The target is a response regulator from Pedobacter.

Target sequence: MKLASQYKCVIIDDDDNGTELLKEYLRAVPKLSLLESFSDPSLAVRAIKNNQQVDFLFLDINMEISGLDIARILRDDVRFIVFVTGDPEHALDAFSVNADRYLVKPVSFQKFVKTVNELECQMTRTNC

Starting nanobody binder, numbered sequentially along the chain: EVQLVESGGGLVQAGGSLRLSCVASGISSSIDQMAWYRQPPGNERDWVATIINSRINYADSVKGRFTVSRDNAKNTLYLQMNSLEPEDTATYYCWDVLTRIWGQGTLVTVSS

Computed backbone of the complex, before any changes:
């Protein structure tokens, strides 16, 4: 029996290892569905602006085009922006782009699931 | 096609133990990518534990009390639940990552 609607996710991260880990995590959470992962932020921006609603954007900061700039461009095109980055010192900058969460690599599966559940709870006003 | 059947639920006193089983049929090789979830009465399903290949992850609320194991010969995933608390009361479901199929669930009731 399938549960109700799945949340649509996109990953933007130029590191293949980080991308594969997040794909593994997304696959293991029943309510999430990966639309696409991008290593090239420019392609990601075009795809997201041309696509349907994205619920979760998982976004690295340290890329050739800064993830902070990508977040500013895509803020209104995605429901939640979750930074996943090796650099803990951008937290204030993430606040300035209205990011919903800031996760420092390496991200455990427990922390990933907790983050998704907290954001879903805020959106749906269900059992928080 | 895949079917998952949970069993081993029941009524237990706080502090007690239960072992749940999830028998998978239609999976020919292994039960390496599966999860346990639970649905407390009147609530959404909550994550309990996930096995992906050889890595096992637990929710904070059950870590140290619950243990996942498997028997590949029987195509069965287990959840050993120790030091049970009333808040562990829920219908427990197993879930197959690859096929995204749920079992029908087994009810666990922990009385105080």
């Amino acid at each position: 029996m399938k549960l109700a609607s799945q949340y649509k996710c996109v990953i933007i991260d130029d590191d293949d290892n980080g991308t594969e880990l997040l794909k593994e995590y997304l696959r293991a959470v029943p309510k999430l569905s990966l639309l696409e992962s991008f290593s090239d932020p420019s392609l990601a921006v075009r795809a997201i602006k041309n696509n349907q609603q994205v619920d979760f954007l998982f976004l690295d900061i340290n890329m050739e085009i800064s993830g902070l700039d990508i977040a500013r461009i895509l803020r209104d095109d995605v429901r939640f922006i979750v930074f996943v980055t090796g650099d803990p010192e951008h937290a204030l900058d993430a606040f300035s782009v209205n990011a919903d969460r800031y996760l420092v690599k390496p991200v455990s599966f427990q922390k990933f699931v907790k983050t998704v559940n907290e954001l879903e709870c805020q959106m749906t006003r269900t059992n928080c | 096609e895949v079917q998952l059947v949970e069993s081993g639920g029941g009524l237990v006193q706080a502090g007690g133990s239960l072992r749940l089983s999830c028998v998978a049929s239609g999976i020919s090789s292994s039960i390496d990518q599966m999860a346990w979830y639970r649905q407390p009465p009147g609530n959404e399903r909550d994550w309990v534990a996930t096995i992906i290949n050889s890595r096992i992850n637990y929710a904070d609320s059950v870590k140290g009390r619950f243990t996942v194991s498997r028997d590949n010969a029987k195509n069965t995933l287990y959840l050993q639940m120790n030091s049970l608390e009333p808040e562990d009361t829920a219908t427990y479901y197993c879930w197959d990552v690859l096929t995204r199929i749920w079992g029908q669930g087994t009810l666990v009731t922990v009385s105080s």

Every structure, gain, loss and neutral effect described here is computed rather than measured.

Trp95, in the binder's CDR3, lies against target Ala28, Val29 and Pro30. Does the substitution W95A loosen the hold on the target? Yes, the predicted hold is far weaker. No reliable pose emerges, probably because a methyl group cannot replace the ring's broad nonpolar surface. The starting design remains the template, the best design so far.

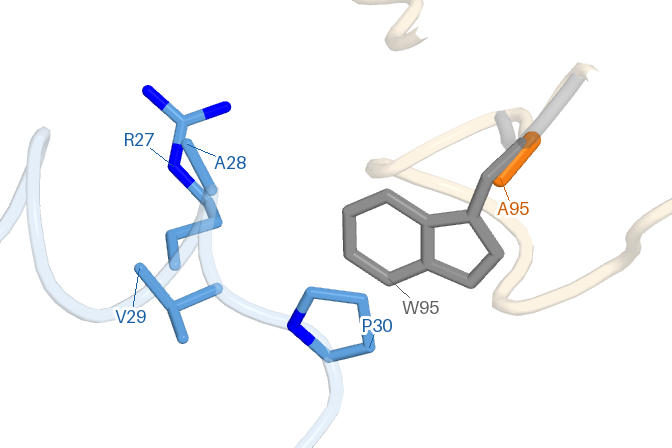
W95A overlaid on the template's pose near target Arg27 to Pro30, with the old side chain gray, the new one orange and target residues blue. The close-ups each come from a single predicted structure, whose polar contacts are dashed; a bond that most other predictions lack is treated as absent in the text.

Binder Asp32, in CDR1, has no lasting contact with the target. Would swapping the template for the D32N variant improve the design? Yes, an improvement is predicted, and D32N is carried forward. Asn32 makes no lasting contact either, so any benefit from removing the negative charge is presumably indirect.

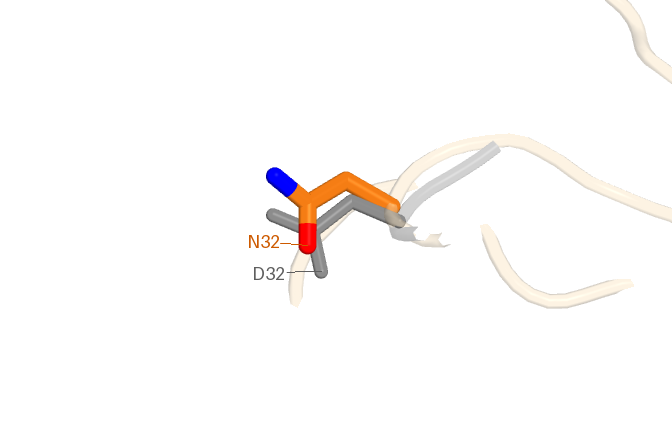
D32N, with no target residue close enough to draw.

Binder Thr99, in CDR3, also lacks a steady target contact. How does T99N affect complex formation? It is predicted to be disfavoured. Asn99 stays clear of the target, while binder Tyr37 gains a hydrogen bond to the target's Ala28 backbone. Binder Trp95 and Arg100 lose their packing against target Ala28 and Pro30, respectively, suggesting that the loop has shifted.

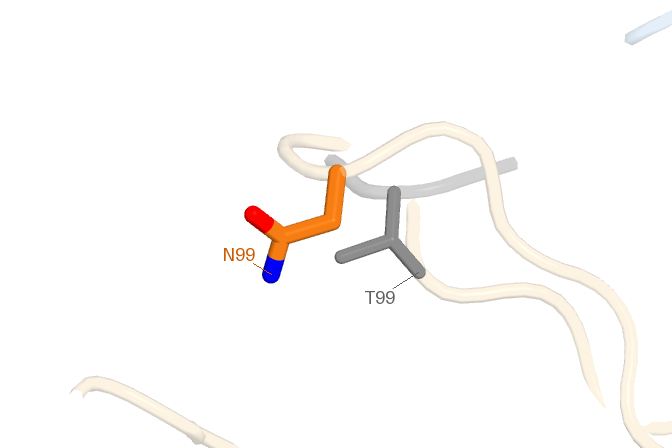
T99N, with no target residue nearby.

Binder Ile52, in CDR2, rests on Glu24 and Ala28 of a target helix. Does I52H weaken the hold? Yes, the modelled hold drops sharply, and no dependable pose is found. A flat, polar ring probably fits poorly where an aliphatic chain meets alanine.

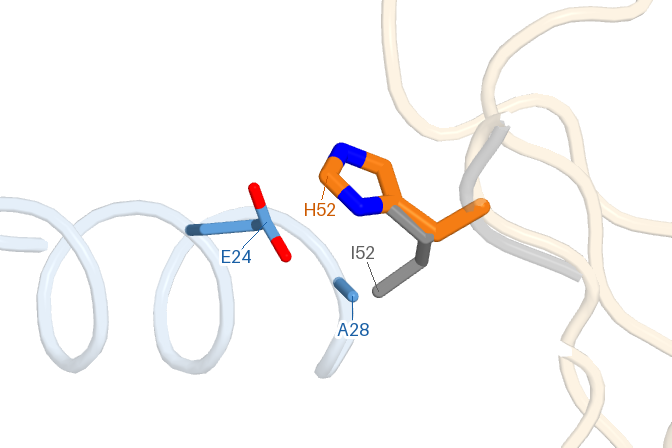
I52H overlaid on the template's pose beside target Glu24 and Ala28.

Binder Val97, in CDR3, touches target Arg27 and Ala28. Would V97F improve on the template? No, it is a large predicted setback. The variant has no convincing pose, perhaps because a phenyl ring needs more room than the helix leaves.

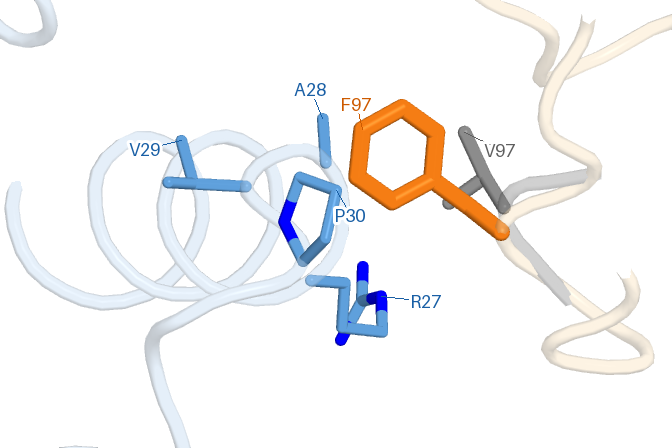
V97F overlaid on the template's pose near target Arg27 to Pro30.

Binder Trp95 covers target Ala28, Val29 and Pro30. What does W95F do to complex formation? It is predicted to leave it about unchanged, and the template keeps tryptophan. Phe95 retains Ala28 and Pro30 but not Val29. Binder Tyr37 and Arg100 gain hydrogen bonds to the backbone of target Ala28 and Leu26, respectively, while binder Arg55 loses its salt bridge to target Glu24. A smaller aromatic face apparently suffices.

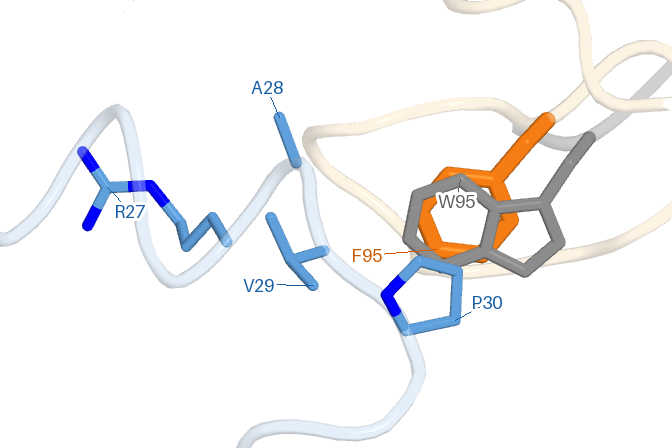
W95F beside target Arg27 to Pro30.

Binder Val97 sits against target Arg27 and Ala28. Does V97T reduce the hold? Yes, the predicted hold is reduced. Thr97 keeps both neighbours, and binder Tyr37 gains a hydrogen bond to the Ala28 backbone. However, binder Trp95 slips off Ala28, and binder Arg100 loses its bond to the target's Arg27 backbone and its packing on Pro30. Threonine resembles valine in shape, so its polar hydroxyl is the likely problem.

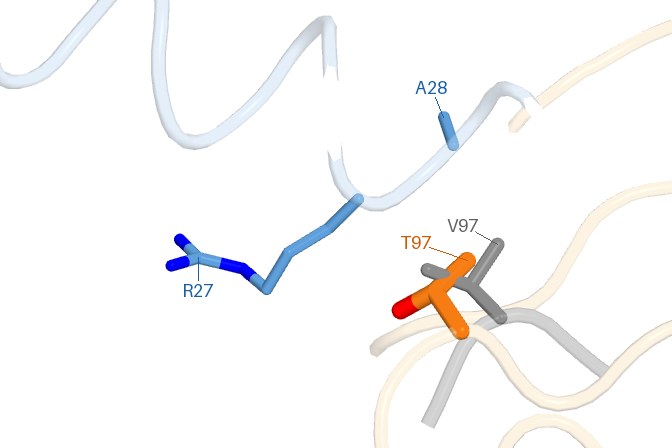
V97T beside target Arg27 and Ala28.

Binder Arg100, in CDR3, hydrogen-bonds to the backbone of target Arg27, Val29, Pro30 and Leu32, and leans on Pro30. Would R100T make a better template? No, a major setback is predicted, with no trustworthy pose. Threonine is probably too short to reach the carbonyls that arginine can bridge.

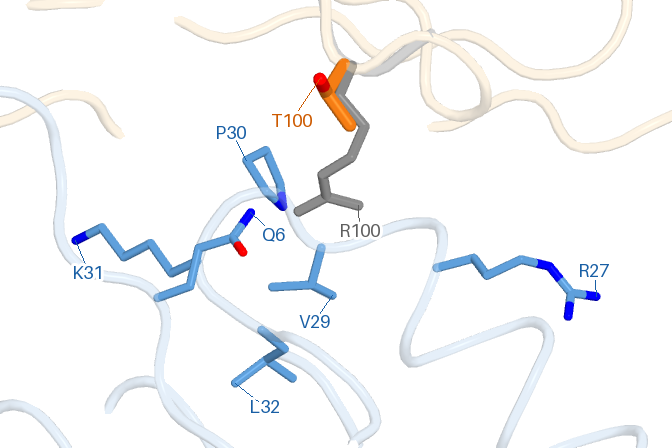
R100T overlaid on the template's pose near target Gln6, Arg27 and Val29 to Leu32.

Binder Ile52 contacts target Glu24 and Ala28. How does I52K affect complex formation? It is predicted to be strongly disfavoured, and the variant finds no reliable pose. Lysine could in principle pair with Glu24, but the site seems to need nonpolar packing more than charge.

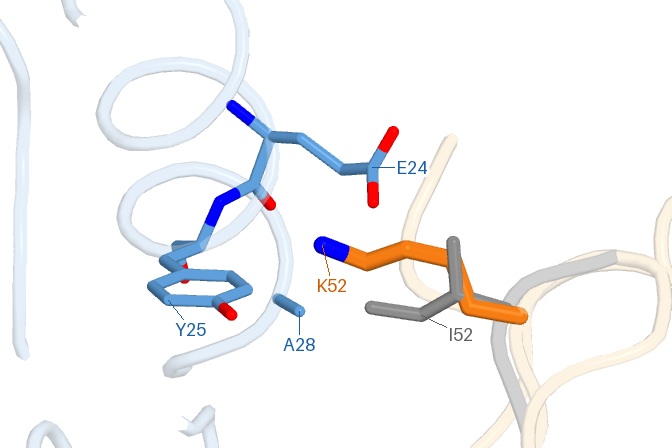
I52K overlaid on the template's pose near target Glu24, Tyr25 and Ala28.

Binder Arg100 grips the target backbone between Arg27 and Leu32. Does R100H loosen the hold? Yes, the computed hold is much weaker, with no dependable pose. Histidine can donate hydrogen bonds, but it lacks arginine's reach and is usually uncharged.

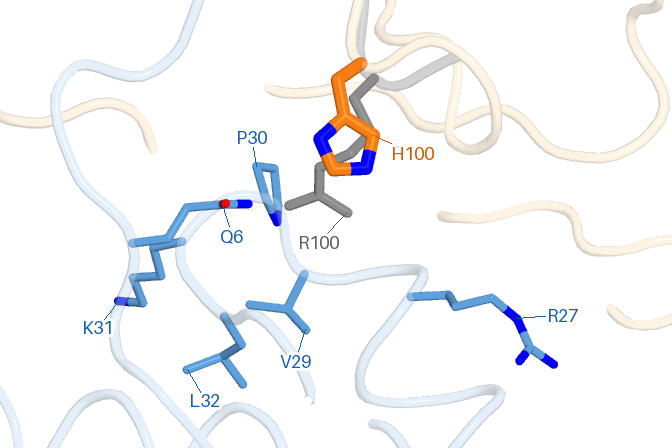
R100H near target Gln6, Arg27 and Val29 to Leu32.

Besides bonding to that backbone, binder Arg100 lies against target Pro30. Would R100Y improve the design? No, it is a severe predicted setback, and the pose becomes uncertain. Tyrosine might stack on proline, but its hydroxyl probably cannot replace the guanidinium group's spread of donors.

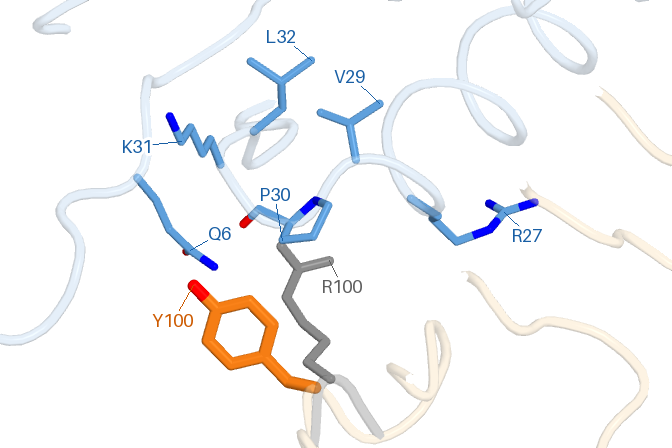
R100Y overlaid on the template's pose near target Gln6, Arg27 and Val29 to Leu32.

Binder Ile52 meets the target at Glu24 and Ala28. What does I52L do to complex formation? It is predicted to favour it, and I52L joins D32N in the template. Leu52 keeps Ala28 and trades Glu24 for target Phe109, while binder Arg100 stops packing against Pro30. Leucine branches farther from the backbone, which may place its nonpolar bulk better.

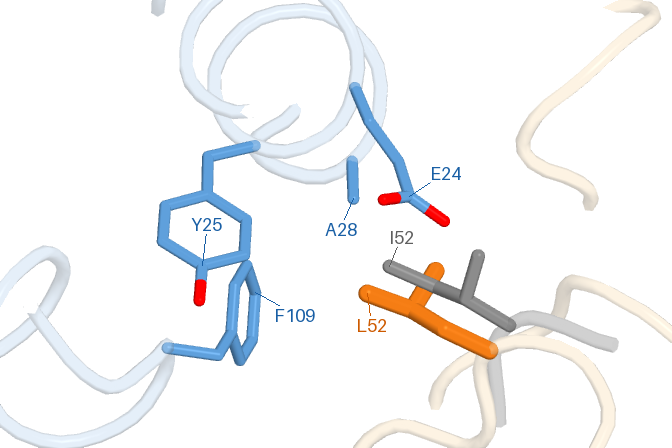
I52L among target Glu24, Tyr25, Ala28 and Phe109.

Binder Asn53, in CDR2, only grazes target Glu24. Does N53I reduce the hold? Yes, the predicted hold falls steeply. Ile53 has no steady target contact. Losing so light a touch hardly explains the result, though asparagine may help shape the loop.

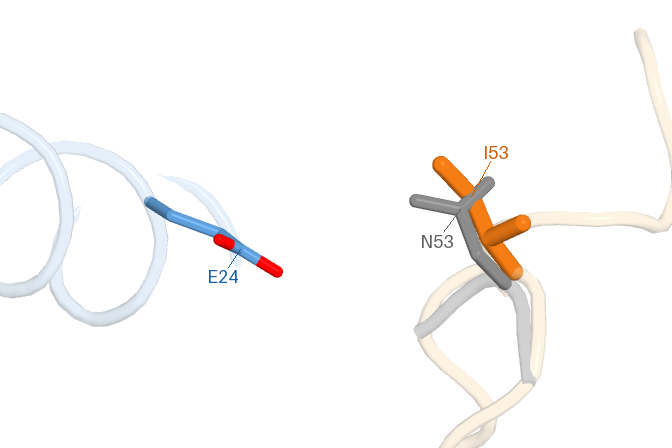
N53I near target Glu24.

Binder Asn57, in CDR2, rests against target Phe109. Would N57F be a step up from the template? Yes, an improvement is predicted, and N57F is carried forward. Phe57 keeps that contact, while binder Leu52 shifts from Phe109 to Glu24. A nonpolar side chain likely suits the target's ring better than an amide does.

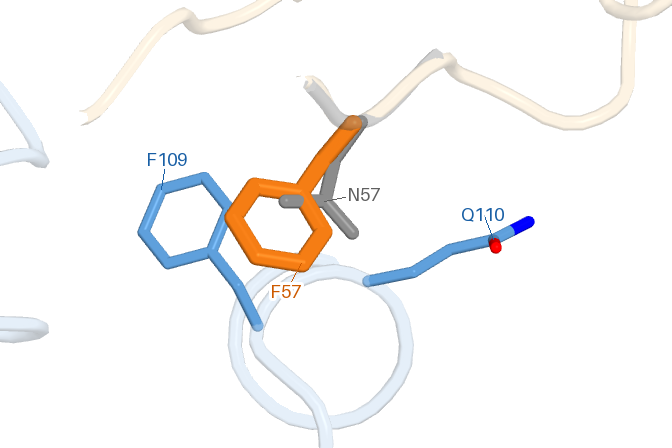
N57F beside target Phe109 and Gln110.

Binder Leu52 now lies on target Glu24 and Ala28. How does L52V affect complex formation? It is predicted to be heavily disfavoured. Val52 keeps Glu24 but loses Ala28, suggesting that the side chain must be long enough as well as nonpolar.

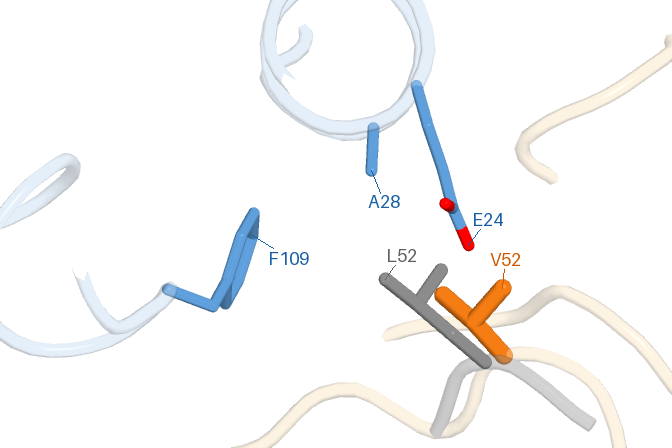
L52V near target Glu24, Ala28 and Phe109.

In this template, binder Arg100 bonds to the backbone of target Arg27, Pro30 and Leu32. Does R100V weaken the hold? Yes, the modelled hold is far weaker, and no convincing pose remains. Valine's short side chain has no donors to supply those bonds.

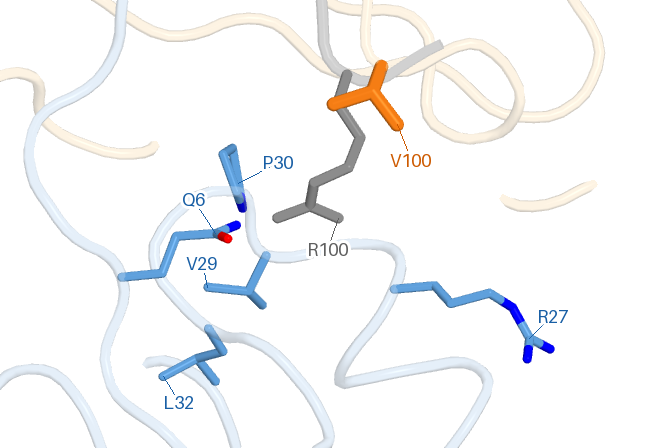
R100V near target Gln6, Arg27, Val29, Pro30 and Leu32.

Binder Trp95 still spans target Ala28, Val29 and Pro30. Would W95I improve on the template? No, a large setback is predicted. Ile95 merely brushes Pro30, and binder Val97 loses target Arg27. Binder Arg100 regains packing on Pro30, and binder Arg100 and Trp102 form backbone-to-backbone hydrogen bonds with target Leu3 and Met1, respectively, without making up the loss. The position seems to need a flat ring as well as nonpolar character.

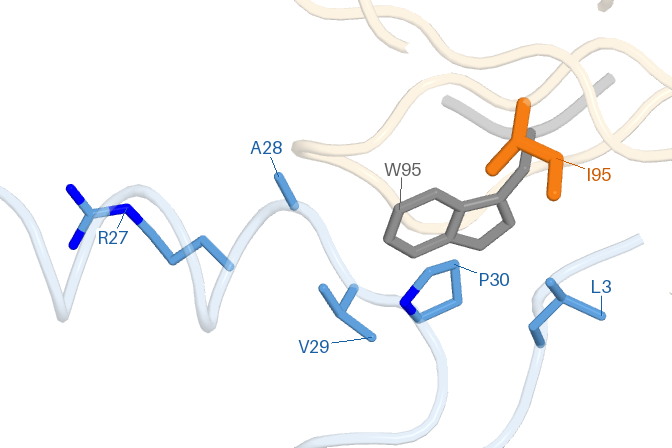
W95I near target Leu3 and Arg27 to Pro30.

Binder Thr99 has no steady partner on the target. What does T99K do to complex formation? It is predicted to leave it essentially unaffected, and threonine stays. Lys99 also makes no steady contact. The position's own contacts do not explain why it accepts lysine better than asparagine.

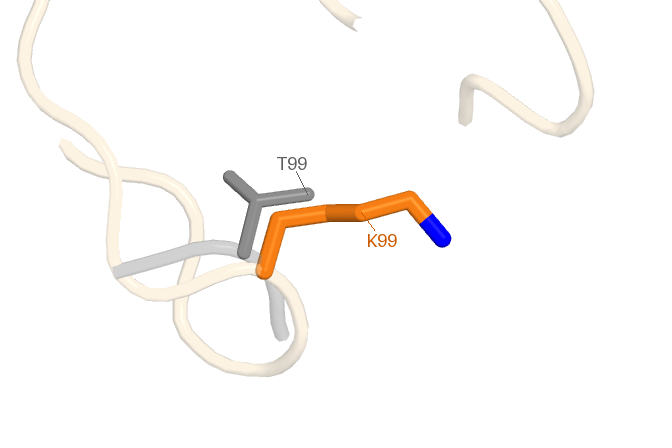
T99K, with no target residue close enough to draw.

Binder Phe57 sits against target Phe109. Does F57M reduce the hold? No, the predicted hold is about the same, and the template keeps phenylalanine. Met57 also rests on Phe109, suggesting that nonpolar contact matters here more than aromatic stacking.

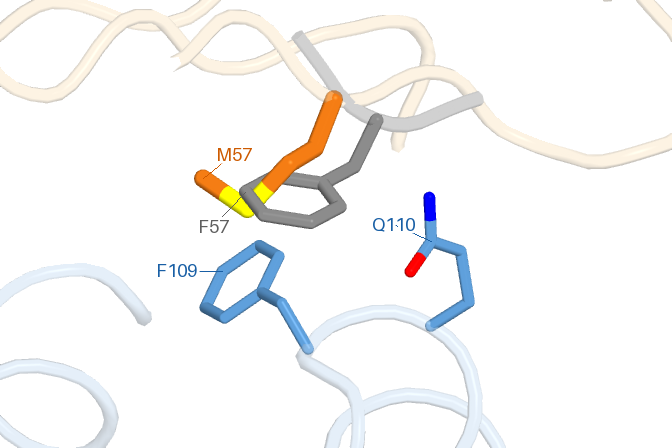
F57M beside target Phe109 and Gln110.

The best design overall carries D32N, I52L and N57F. It is predicted to be far better than the start, and its interface is modelled with confidence.

Final sequence: EVQLVESGGGLVQAGGSLRLSCVASGISSSINQMAWYRQPPGNERDWVATILNSRIFYADSVKGRFTVSRDNAKNTLYLQMNSLEPEDTATYYCWDVLTRIWGQGTLVTVSS

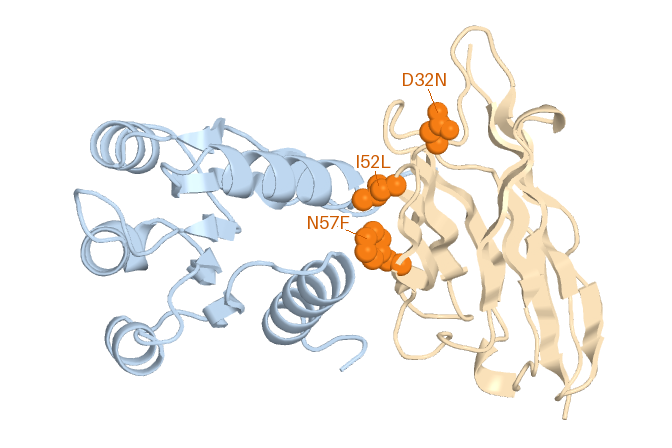
The final complex, with the target pale blue, the binder pale orange and the changed side chains as orange spheres.

The predictions favour a binder whose CDR3 closely fits the target's stretch from Arg27 to Leu32. They call for arginine at binder position 100 to bond to the backbone, an aromatic ring at 95 to cover Ala28 and Pro30, and a small nonpolar valine at 97. In CDR2, they favour leucine at 52 against target Glu24 and Ala28, and phenylalanine or methionine at 57 against target Phe109. Asparagine is preferred to aspartate at binder position 32, for reasons the contacts leave open.

Other modelled contacts were not tested by substitution. Binder Tyr37 and Trp102 flank target Pro30, with Trp102 also touching Leu3. Binder Trp47, Thr50, Tyr58 and Asp60 engage the target helix bearing Phe109, Gln110 and Val113, and binder Arg55 pairs with target Glu24.

On the binder, the predictions argue against replacing Arg100, removing the ring at 95, adding bulk or polarity at 97, and placing a short, polar or charged side chain at 52. They also disfavour isoleucine at 53 and asparagine at 99, even though those positions have little or no direct contact with the target.